The target is dihydroneopterin aldolase, an enzyme of folate biosynthesis, from an unclassified Ferrovum. The sequence used may cover just one domain.

Target sequence: MSHYTCTIEDLHATVHLGVHAFEKTGPQDILVNVTLTIPFQAMRKIKQLSDTVDYEPIRDFIQGWSKKEHVELIEHLLHDLVDFCFNDQRVAHVAASIKKTAVFSEVDGVGIGVSTTRSDWQHLQGAREIT

The binder is a 114-residue nanobody, numbered sequentially rather than by an antibody scheme.

Starting sequence: DVQLQESGGGLVQAGGSLRLSCAASGSISRFSSMGWWRQAPGKEREFVARIFWNDYTNLADSVKGRFTISIDSAENTLALQMNRLKPEDTAVYYCFAYDGRSYWGQGTQVTVSS

This is the structural model for those sequences.
């Protein structure tokens, strides 16, 4: 099936992040990557094919992390990002990653990523016991 | 540990409105997102609405234009305003919150009669 991908590559942001005491003294730099997959038919229904409409809310969400209270686990930021990316109902698949850039001088960054469909993501969130 | 308690459910005629509330035992500012899910008899639980810490919102297509999600920081509550209700909206509605763990309320019944 034909689809578009919309990407945000190496978006620089700052966030109060980490479990270590030295990480809790101030914000740190992160790099965020997002790839959204949109079926070709979904894009045909839109008069404007500019992918910039899809980027701006996501960029703002990520840039807003600098205002959040301290987050200990990077996984929690990634979870929220994926939830947010699926706000646009055209999006069928999200691949996203977050990297800390100041952990080791010999690497560009260390972090985690996820690749998931909308249906898999919703099933994981909604399928657990209520109690 | 956080407890979530829903209120505001009930019986309403089609076309009517209800407002659900969810009270949290701790400060809701700790959550990165909160929301509502619902489960009709014989169906899987389905997403209804979510609000993020920065007030961005997401609603399921089936409720867009009819439902509004909001947070009242002063009351420490999450709300779901449901307008133009349809029989298809009949379900148990669950409050949900996320801070790295998932927290669920016990549910409140909403019944929409034709």
């Amino acid at each position: 099936m034909s689809h578009y991908t919309c990407t945000i590559e190496d978006l620089h942001a700052t966030v109060h992040l980490g479990v270590h005491a030295f990480e809790k003294t101030g914000p740190q730099d992160i790099l965020v990557n997002v790839t959204l997959t949109i079926p070709f038919q979904a894009m045909r229904k839109i008069k404007q094919l500019s992918d910039t409409v899809d980027y701006e809310p996501i960029r703002d969400f990520i840039q807003g992390w600098s205002k959040k209270e301290h987050v200990e686990l990077i996984e929690h930021l990634l979870h929220d990002l994926v939830d947010f990316c699926f706000n646009d109902q055209r999006v069928a698949h999200v691949a996203a990653s977050i990297k800390k850039t100041a952990v080791f001088s010999e690497v560009d960054g260390v972090g985690i990523g996820v690749s998931t469909t909308r249906s898999d993501w919703q099933h994981l969130q909604g399928a657990r016991e209520i109690t | 540990d956080v407890q979530l308690q829903e209120s505001g459910g009930g019986l309403v005629q089609a076309g009517g409105s209800l407002r659900l509330s969810c009270a949290a035992s701790g400060s809701i500012s700790r959550f990165s997102s909160m929301g509502w899910w619902r489960q009709a008899p014989g169906k899987e639980r389905e997403f209804v609405a979510r609000i993020f810490w920065n007030d961005y919102t997401n609603l399921a297509d089936s409720v867009k234009g009819r439902f509004t999600i909001s947070i009242d920081s002063a009351e420490n509550t999450l709300a779901l305003q449901m307008n133009r209700l349809k029989p298809e909206d009949t379900a148990v509605y669950y409050c949900f919150a996320y801070d790295g763990r998932s927290y669920w309320g016990q549910g409140t019944q909403v019944t929409v009669s034709s």

The site is a largely helical surface where the target's Pro57, Phe61, Trp65 and Phe84 lie among charged residues, including Lys67, Lys68, Glu69, Asp80 and Asp83. The starting nanobody meets it through CDR2 residues Phe52, Trp53, Tyr56 and Arg50, with further contacts from CDR1, CDR3 and the framework. All structures and binding effects described here are calculated, and none is measured. Each mutant is made from the running best and compared with it.

## Mutant 1: F52W, S102D

With F52W in CDR2 and S102D in CDR3, computed binding goes up. The binder's Phe52 rested against target Phe61, Asp83 and Phe84, and the larger tryptophan keeps these partners while reaching target Asp80. Binder Ser102 had no lasting partner, whereas aspartate forms a salt bridge with target Arg128. Broader aromatic coverage and charge pairing are both plausible benefits, although framework contacts with target Gln125 and Gly126 are lost. Both edits carry forward.

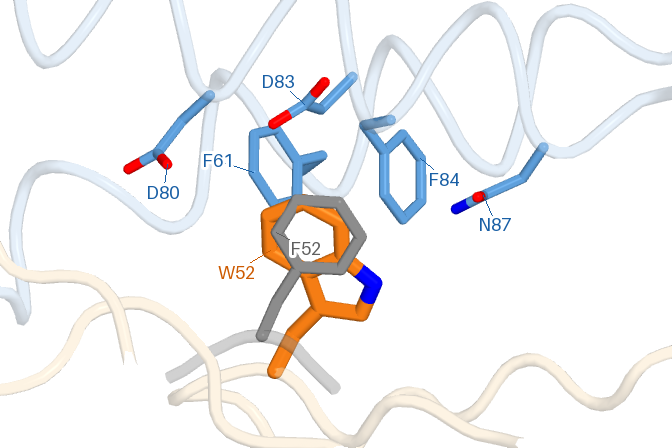
F52W near target Phe61, Asp80, Asp83 and Phe84, with the old side chain gray, the new one orange and target residues blue. Dashes in these pictures mark polar contacts in a single prediction; the text follows the consensus of the predictions, so the two can differ.

## Mutant 2: R30E, W53I, Y98R

Combining R30E in CDR1, W53I in CDR2 and Y98R in CDR3 is expected to enhance affinity, and the nanobody shifts on the site. Binder Arg30 only grazed target Glu69. Glutamate lies against target Lys68 and Glu69 and makes backbone-mediated hydrogen bonds with both, despite sharing Glu69's charge.

At binder position 53, isoleucine keeps tryptophan's contacts with target Gly64 and Lys68, trades Trp65 for Phe61, and hydrogen-bonds to Lys67 through its backbone. Binder Arg98 gives up tyrosine's contacts with target His79 and Asp80 for a salt bridge to Asp83, which binder Arg50 no longer makes, although it sits near the like-charged target Arg128. No single edit can take the credit, and all three join the running best.

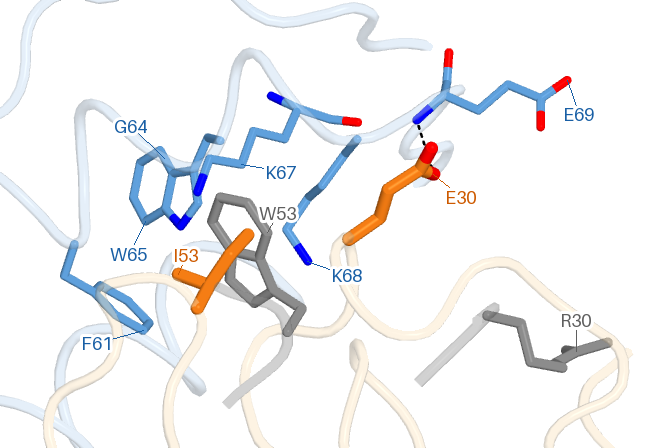
W53I and R30E with target Phe61, Gly64, Trp65, Lys67, Lys68 and Glu69.

## Mutant 3: S29E, W52Y, R98N

Computed binding goes down sharply with S29E, W52Y and R98N. The model cannot place this mutant reliably, so only the old contacts offer clues. Binder Ser29 in CDR1 was peripheral, but tyrosine shrinks the ring facing target Phe61 and Phe84, and neutral asparagine cannot form a salt bridge with target Asp83. Either change could matter.

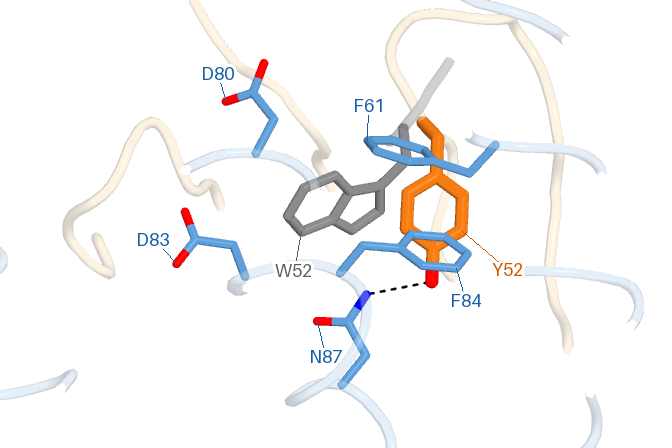
W52Y beside target Phe61, Asp80, Asp83, Phe84 and Asn87.

## Mutant 4: N54G, G100D

N54G in CDR2 together with G100D in CDR3 is expected to reduce affinity greatly, and no dependable pose emerges. Binder Asn54 hydrogen-bonded to the backbone of target Pro57 and lay against Asp60, Phe61 and Phe84, a space glycine cannot fill. Binder Gly100 offered its backbone to target Asp80, so an aspartate here may be repelled.

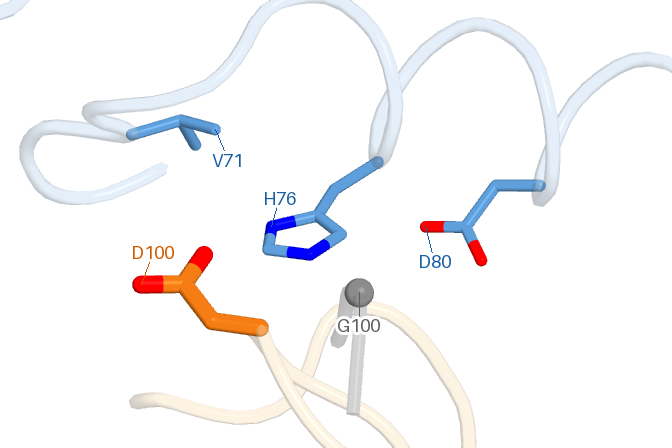
G100D with target Val71, His76 and Asp80.

## Mutant 5: E30Y, W52F, D99F

For E30Y, W52F and D99F, computed binding goes down steeply, leaving the pose uncertain. Binder Glu30 and CDR3 residue Asp99 both engaged target Lys68, the latter through a salt bridge. Aromatic replacements remove these negative charges, which the lysine probably favors, while binder position 52 also loses ring area.

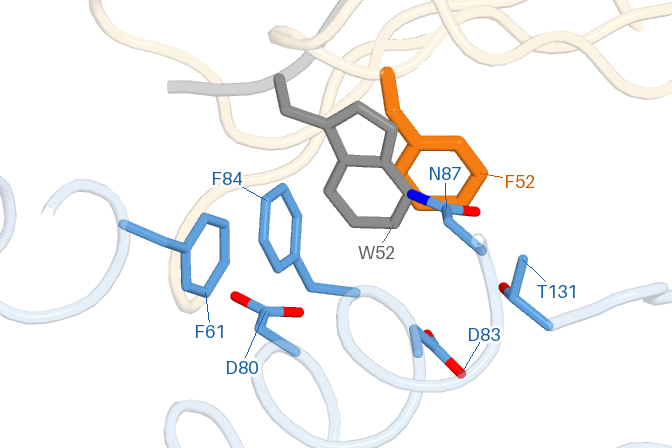
W52F near target Phe61, Asp80, Asp83, Phe84 and Asn87.

## Mutant 6: W52F, I53W

Restoring the starting residues with W52F and I53W is expected to reduce affinity substantially. Binder Phe52 touches the same target residues as tryptophan did, but Trp53 keeps only target Phe61 and Gly64, losing Lys67 and Lys68. The pose shifts, and binder Glu30 also lets go of target Lys68. The bulky ring at 53 may fit this arrangement poorly, though the smaller ring at 52 could contribute.

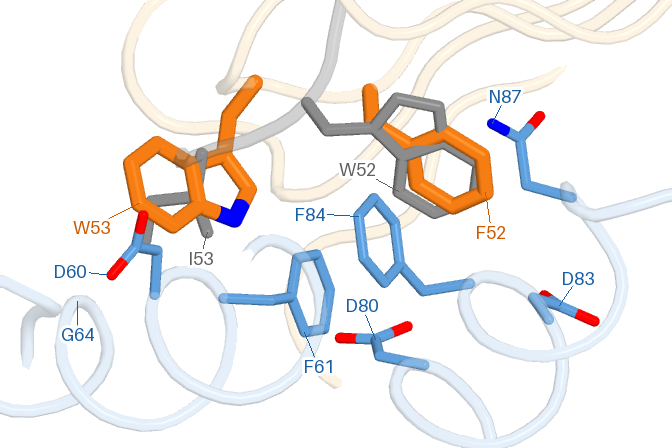
W52F and I53W with target Phe61, Gly64, Asp83 and Phe84.

## Mutant 7: E30K, I53P, G100F

E30K, I53P and G100F make computed binding go down by a wide margin. Binder Lys30 only brushes the like-charged target Lys68. Binder Pro53, which has no backbone NH, loses the bond to target Lys67 and scarcely reaches Phe61. Binder Phe100 finds target His76, His79 and Arg128 but gives up the bond to Asp80. The new contacts apparently cannot make up for the old.

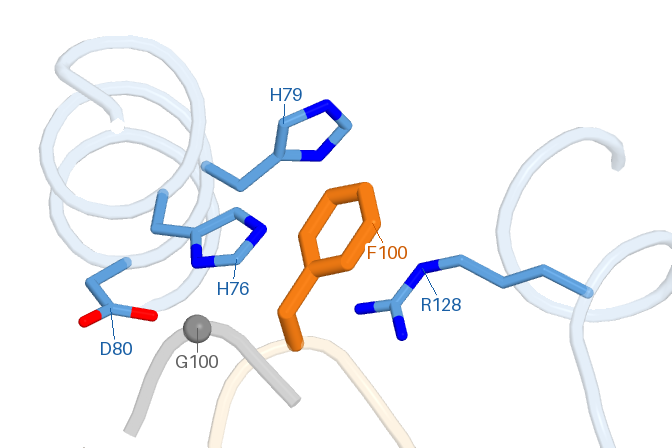
G100F among target His76, His79, Asp80 and Arg128.

## Mutant 8: I53Q

I53Q alone is expected to reduce affinity severely. The binder's glutamine still touches target Phe61 and hydrogen-bonds to its backbone, but isoleucine's contacts with target Gly64, Lys67 and Lys68 disappear, as does binder Asp102's salt bridge. This single edit suggests that the spot suits a nonpolar side chain, and that a new hydrogen bond is poor compensation for lost packing.

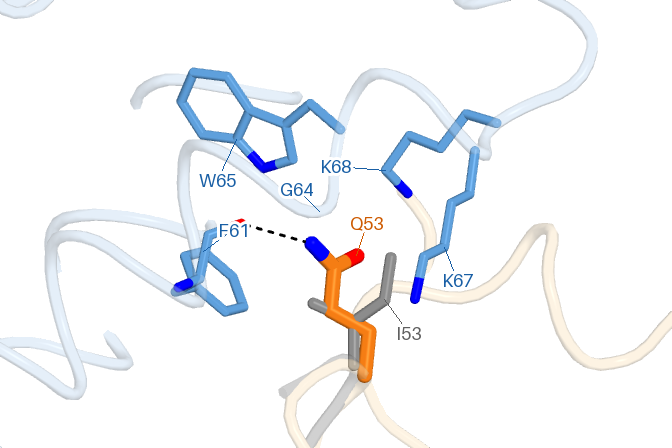
I53Q with target Phe61, Gly64, Trp65, Lys67 and Lys68.

## Mutant 9: S29P, G100S

When S29P is paired with G100S, computed binding goes down markedly. Binder Pro29 settles against target Glu69, while neighboring Glu30 loses its hydrogen bonds to target Lys68 and Glu69. Binder Ser100 touches target His76 but lacks glycine's backbone bond to Asp80. Both edits restrict backbone freedom, so either loop may be pushed out of its preferred shape.

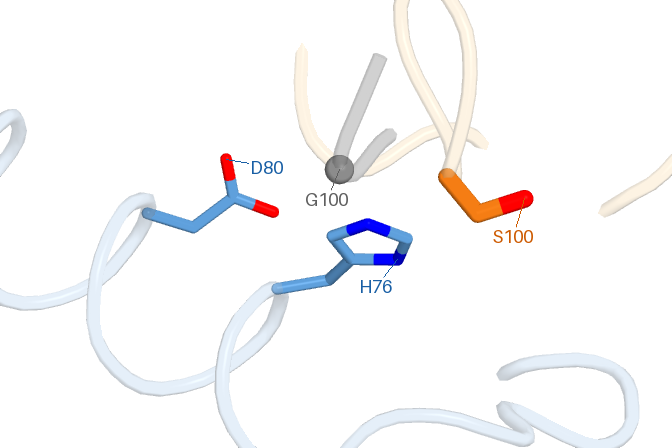
G100S next to target His76 and Asp80.

## Mutant 10: D99N, G100S, R101K

The CDR3 edits D99N, G100S and R101K are expected to reduce affinity heavily, with no trustworthy pose. Binder Arg101 was only at the fringe of the interface. Likelier causes are asparagine's inability to form a salt bridge with target Lys68 and the added side chain beside target Asp80. Chemically conservative edits can still be costly in a loop that contacts the target.

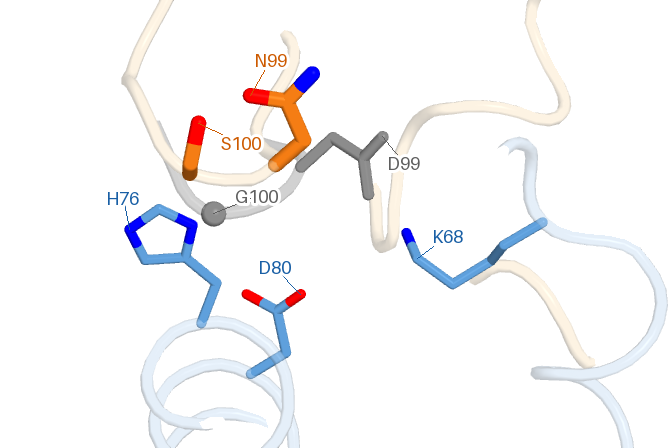
G100S and D99N with target Lys68, His76 and Asp80.

## Mutant 11: F31W, Y56G

Computed binding goes down a long way with F31W in CDR1 and Y56G in CDR2, and the pose is unresolved. Binder Tyr56 covered target Pro57, Phe84 and Asn87, which glycine would leave more exposed. Binder Phe31 hardly met target Lys68, but a larger ring might disturb its own loop. The two effects cannot be separated.

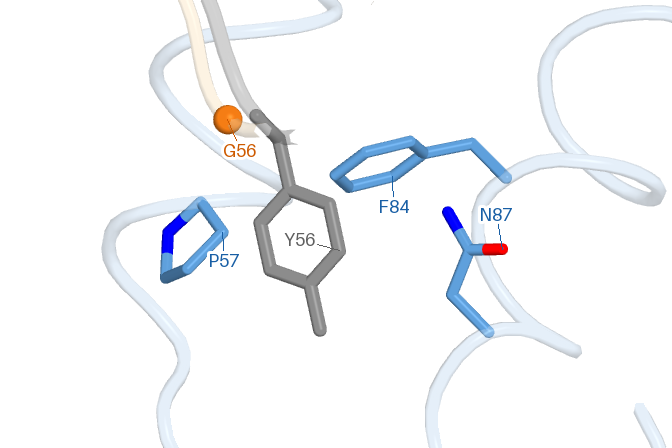
Y56G, laid onto the earlier design's pose, with target Pro57, Phe84 and Asn87.

## Mutant 12: E30R, I53R

Introducing E30R and I53R is expected to reduce affinity drastically. No convincing complex is modelled, but the old contacts suggest a reason. Binder Glu30 and Ile53 both touched target Lys68, and Ile53 also touched Lys67, so the arginines bring positive charge to an already positive patch while removing a nonpolar side chain.

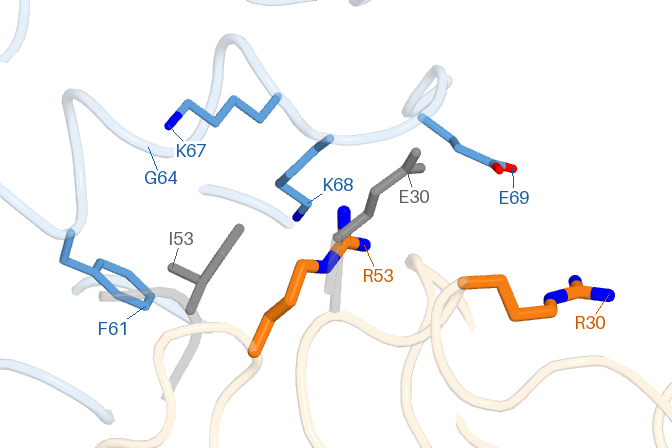
I53R and E30R with target Phe61, Gly64, Lys67, Lys68 and Glu69.

## Mutant 13: W52S

With W52S as the only edit, computed binding goes down sharply and the model finds no secure placement. The binder's tryptophan spanned target Phe61, Asp83, Phe84 and Asn87. Small, polar serine cannot cover that surface, which supports the inference that a large ring here anchors the interface.

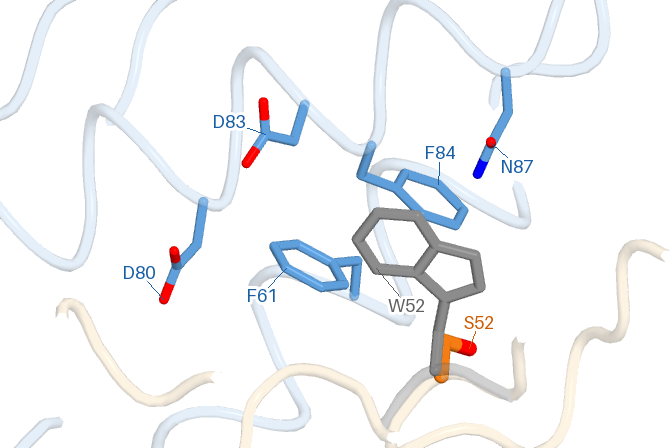
W52S, laid onto the earlier design's pose, with target Phe61, Asp83, Phe84 and Asn87.

## Mutant 14: E30S, W52F, R98Y

A large reduction in affinity is expected from E30S, W52F and R98Y. In a shifted pose, binder Ser30 has no stable partner, and Tyr98 leans on target His76 and His79 in place of the salt bridge to Asp83. Binder Phe52 stays on target Phe61 and Phe84, but Ser32 loses contacts with target Phe61, Lys68 and Asp80. The weakened hold of CDR1 and the missing charge pair may both contribute.

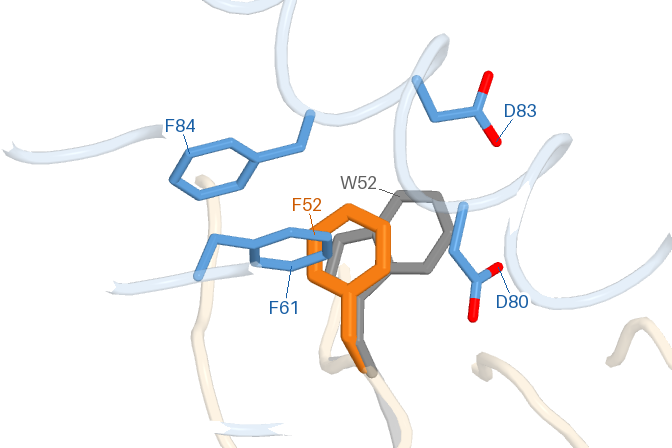
W52F, with the old binder laid onto the new pose, near target Phe61, Asp80, Asp83 and Phe84.

## Mutant 15: I53F

I53F leaves computed binding essentially unchanged. The binder's phenylalanine retains target Phe61, Gly64 and Lys68, exchanging Lys67 for Trp65. Binder Glu30 loses its hydrogen bonds, while Arg50 regains a salt bridge to target Asp83. Gains and losses seem to balance, and the contrast with glutamine supports a preference for nonpolar packing. The running best keeps isoleucine.

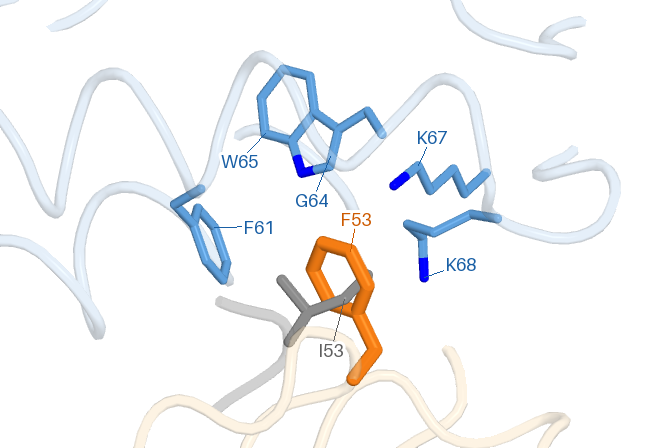
I53F with target Phe61, Gly64, Trp65, Lys67 and Lys68.

## Mutant 16: D102S

The reversion D102S is expected to have little effect on affinity. Binder Asp102's salt bridge to target Arg128 disappears, and serine finds no replacement. This pair therefore seems to add little, perhaps because water competes for its charges. That hints that F52W mattered more in the first mutant, although the background has since changed. Aspartate stays.

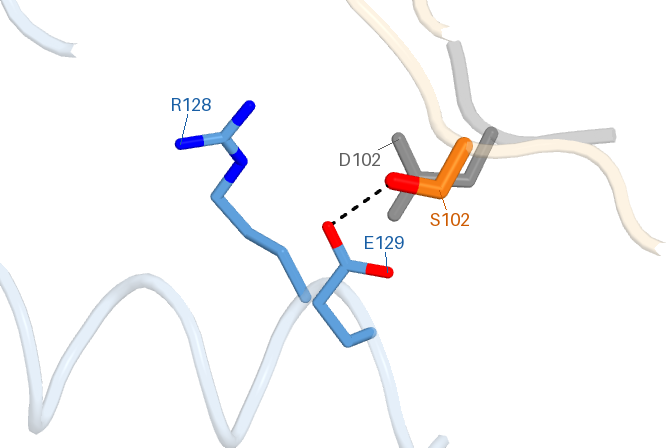
D102S beside target Arg128 and Glu129.

## Mutant 17: E30L, F31D, G100E

Under E30L, F31D and G100E, computed binding goes down steeply, and the pose cannot be trusted. Leucine removes the binder's negative charge at 30, near target Lys68. Aspartate at 31 replaces a ring that may support CDR1, and glutamate adds bulk and like charge where binder Gly100 bonded to target Asp80. Any of these could be responsible.

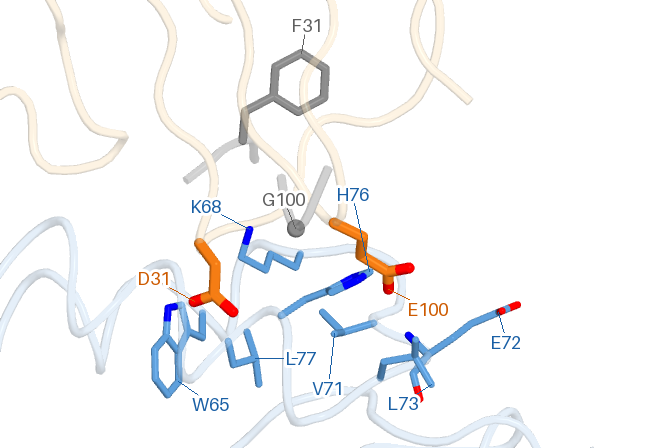
G100E and F31D, laid onto the earlier design's pose, with target Trp65, Lys68, Val71 and His76.

## Mutant 18: Y56L

Y56L is expected to enhance affinity. Where the binder's tyrosine touched target Pro57, Phe84 and Asn87, leucine touches only Phe84, and binder Asp102's salt bridge is lost too. The contacts do not explain the gain, though a compact nonpolar side chain may sit more comfortably against that ring. The edit joins the running best.

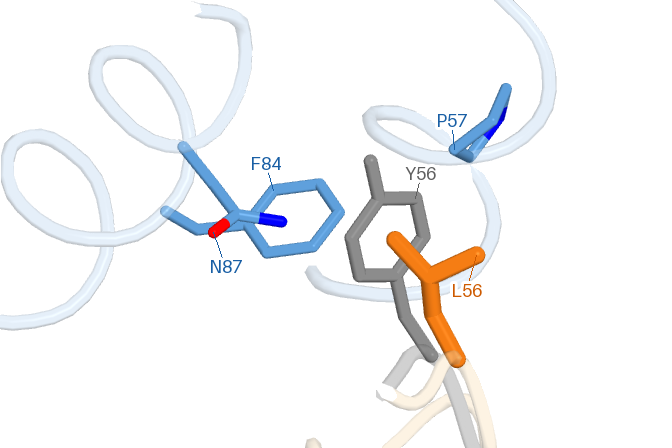
Y56L with target Pro57, Phe84 and Asn87.

## The final design

Mutant 18 is the best design overall, carrying R30E, F52W, W53I, Y56L, Y98R and S102D. Its computed binding is far above that of the starting nanobody, and its interface is predicted with confidence.

Final sequence: DVQLQESGGGLVQAGGSLRLSCAASGSISEFSSMGWWRQAPGKEREFVARIWINDLTNLADSVKGRFTISIDSAENTLALQMNRLKPEDTAVYYCFARDGRDYWGQGTQVTVSS

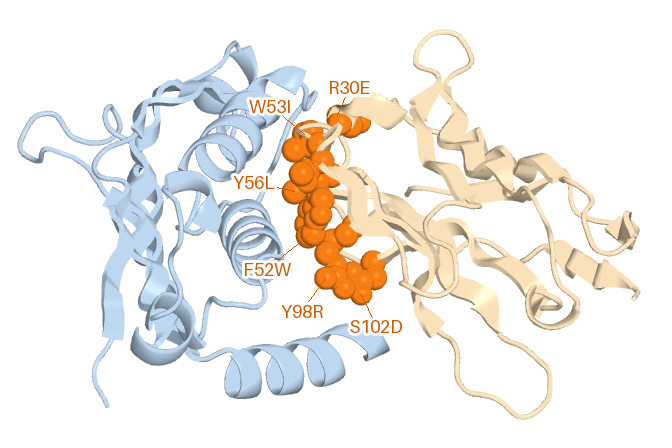
The whole final complex, with the target pale blue, the binder pale orange and side chains that differ from the start as orange spheres.

## What this target wants

The predictions favor nonpolar CDR2 side chains over target Phe61, Gly64 and Phe84: a large ring such as tryptophan at binder position 52, isoleucine or phenylalanine at 53, and leucine over tyrosine at 56. Single edits support these choices, and argue against serine at 52 and glutamine at 53.

Around this core, the modelled interface pairs binder Glu30 and Asp99 with target Lys68, and binder Arg98 with target Asp83. Binder Ser32 hydrogen-bonds to target Lys68 and Asp80, Asn54 to the backbone of target Pro57, Asn58 to target Asn87, and the Gly100 backbone to target Asp80 and Arg128. None of these binder positions was changed alone, so their individual worth is less certain.

With that caveat, the predictions favor avoiding positive charge near target Lys67 and Lys68, proline at binder position 53, glycine at 54 or 56, and added side chains at 100. A salt bridge from binder position 102 appears optional.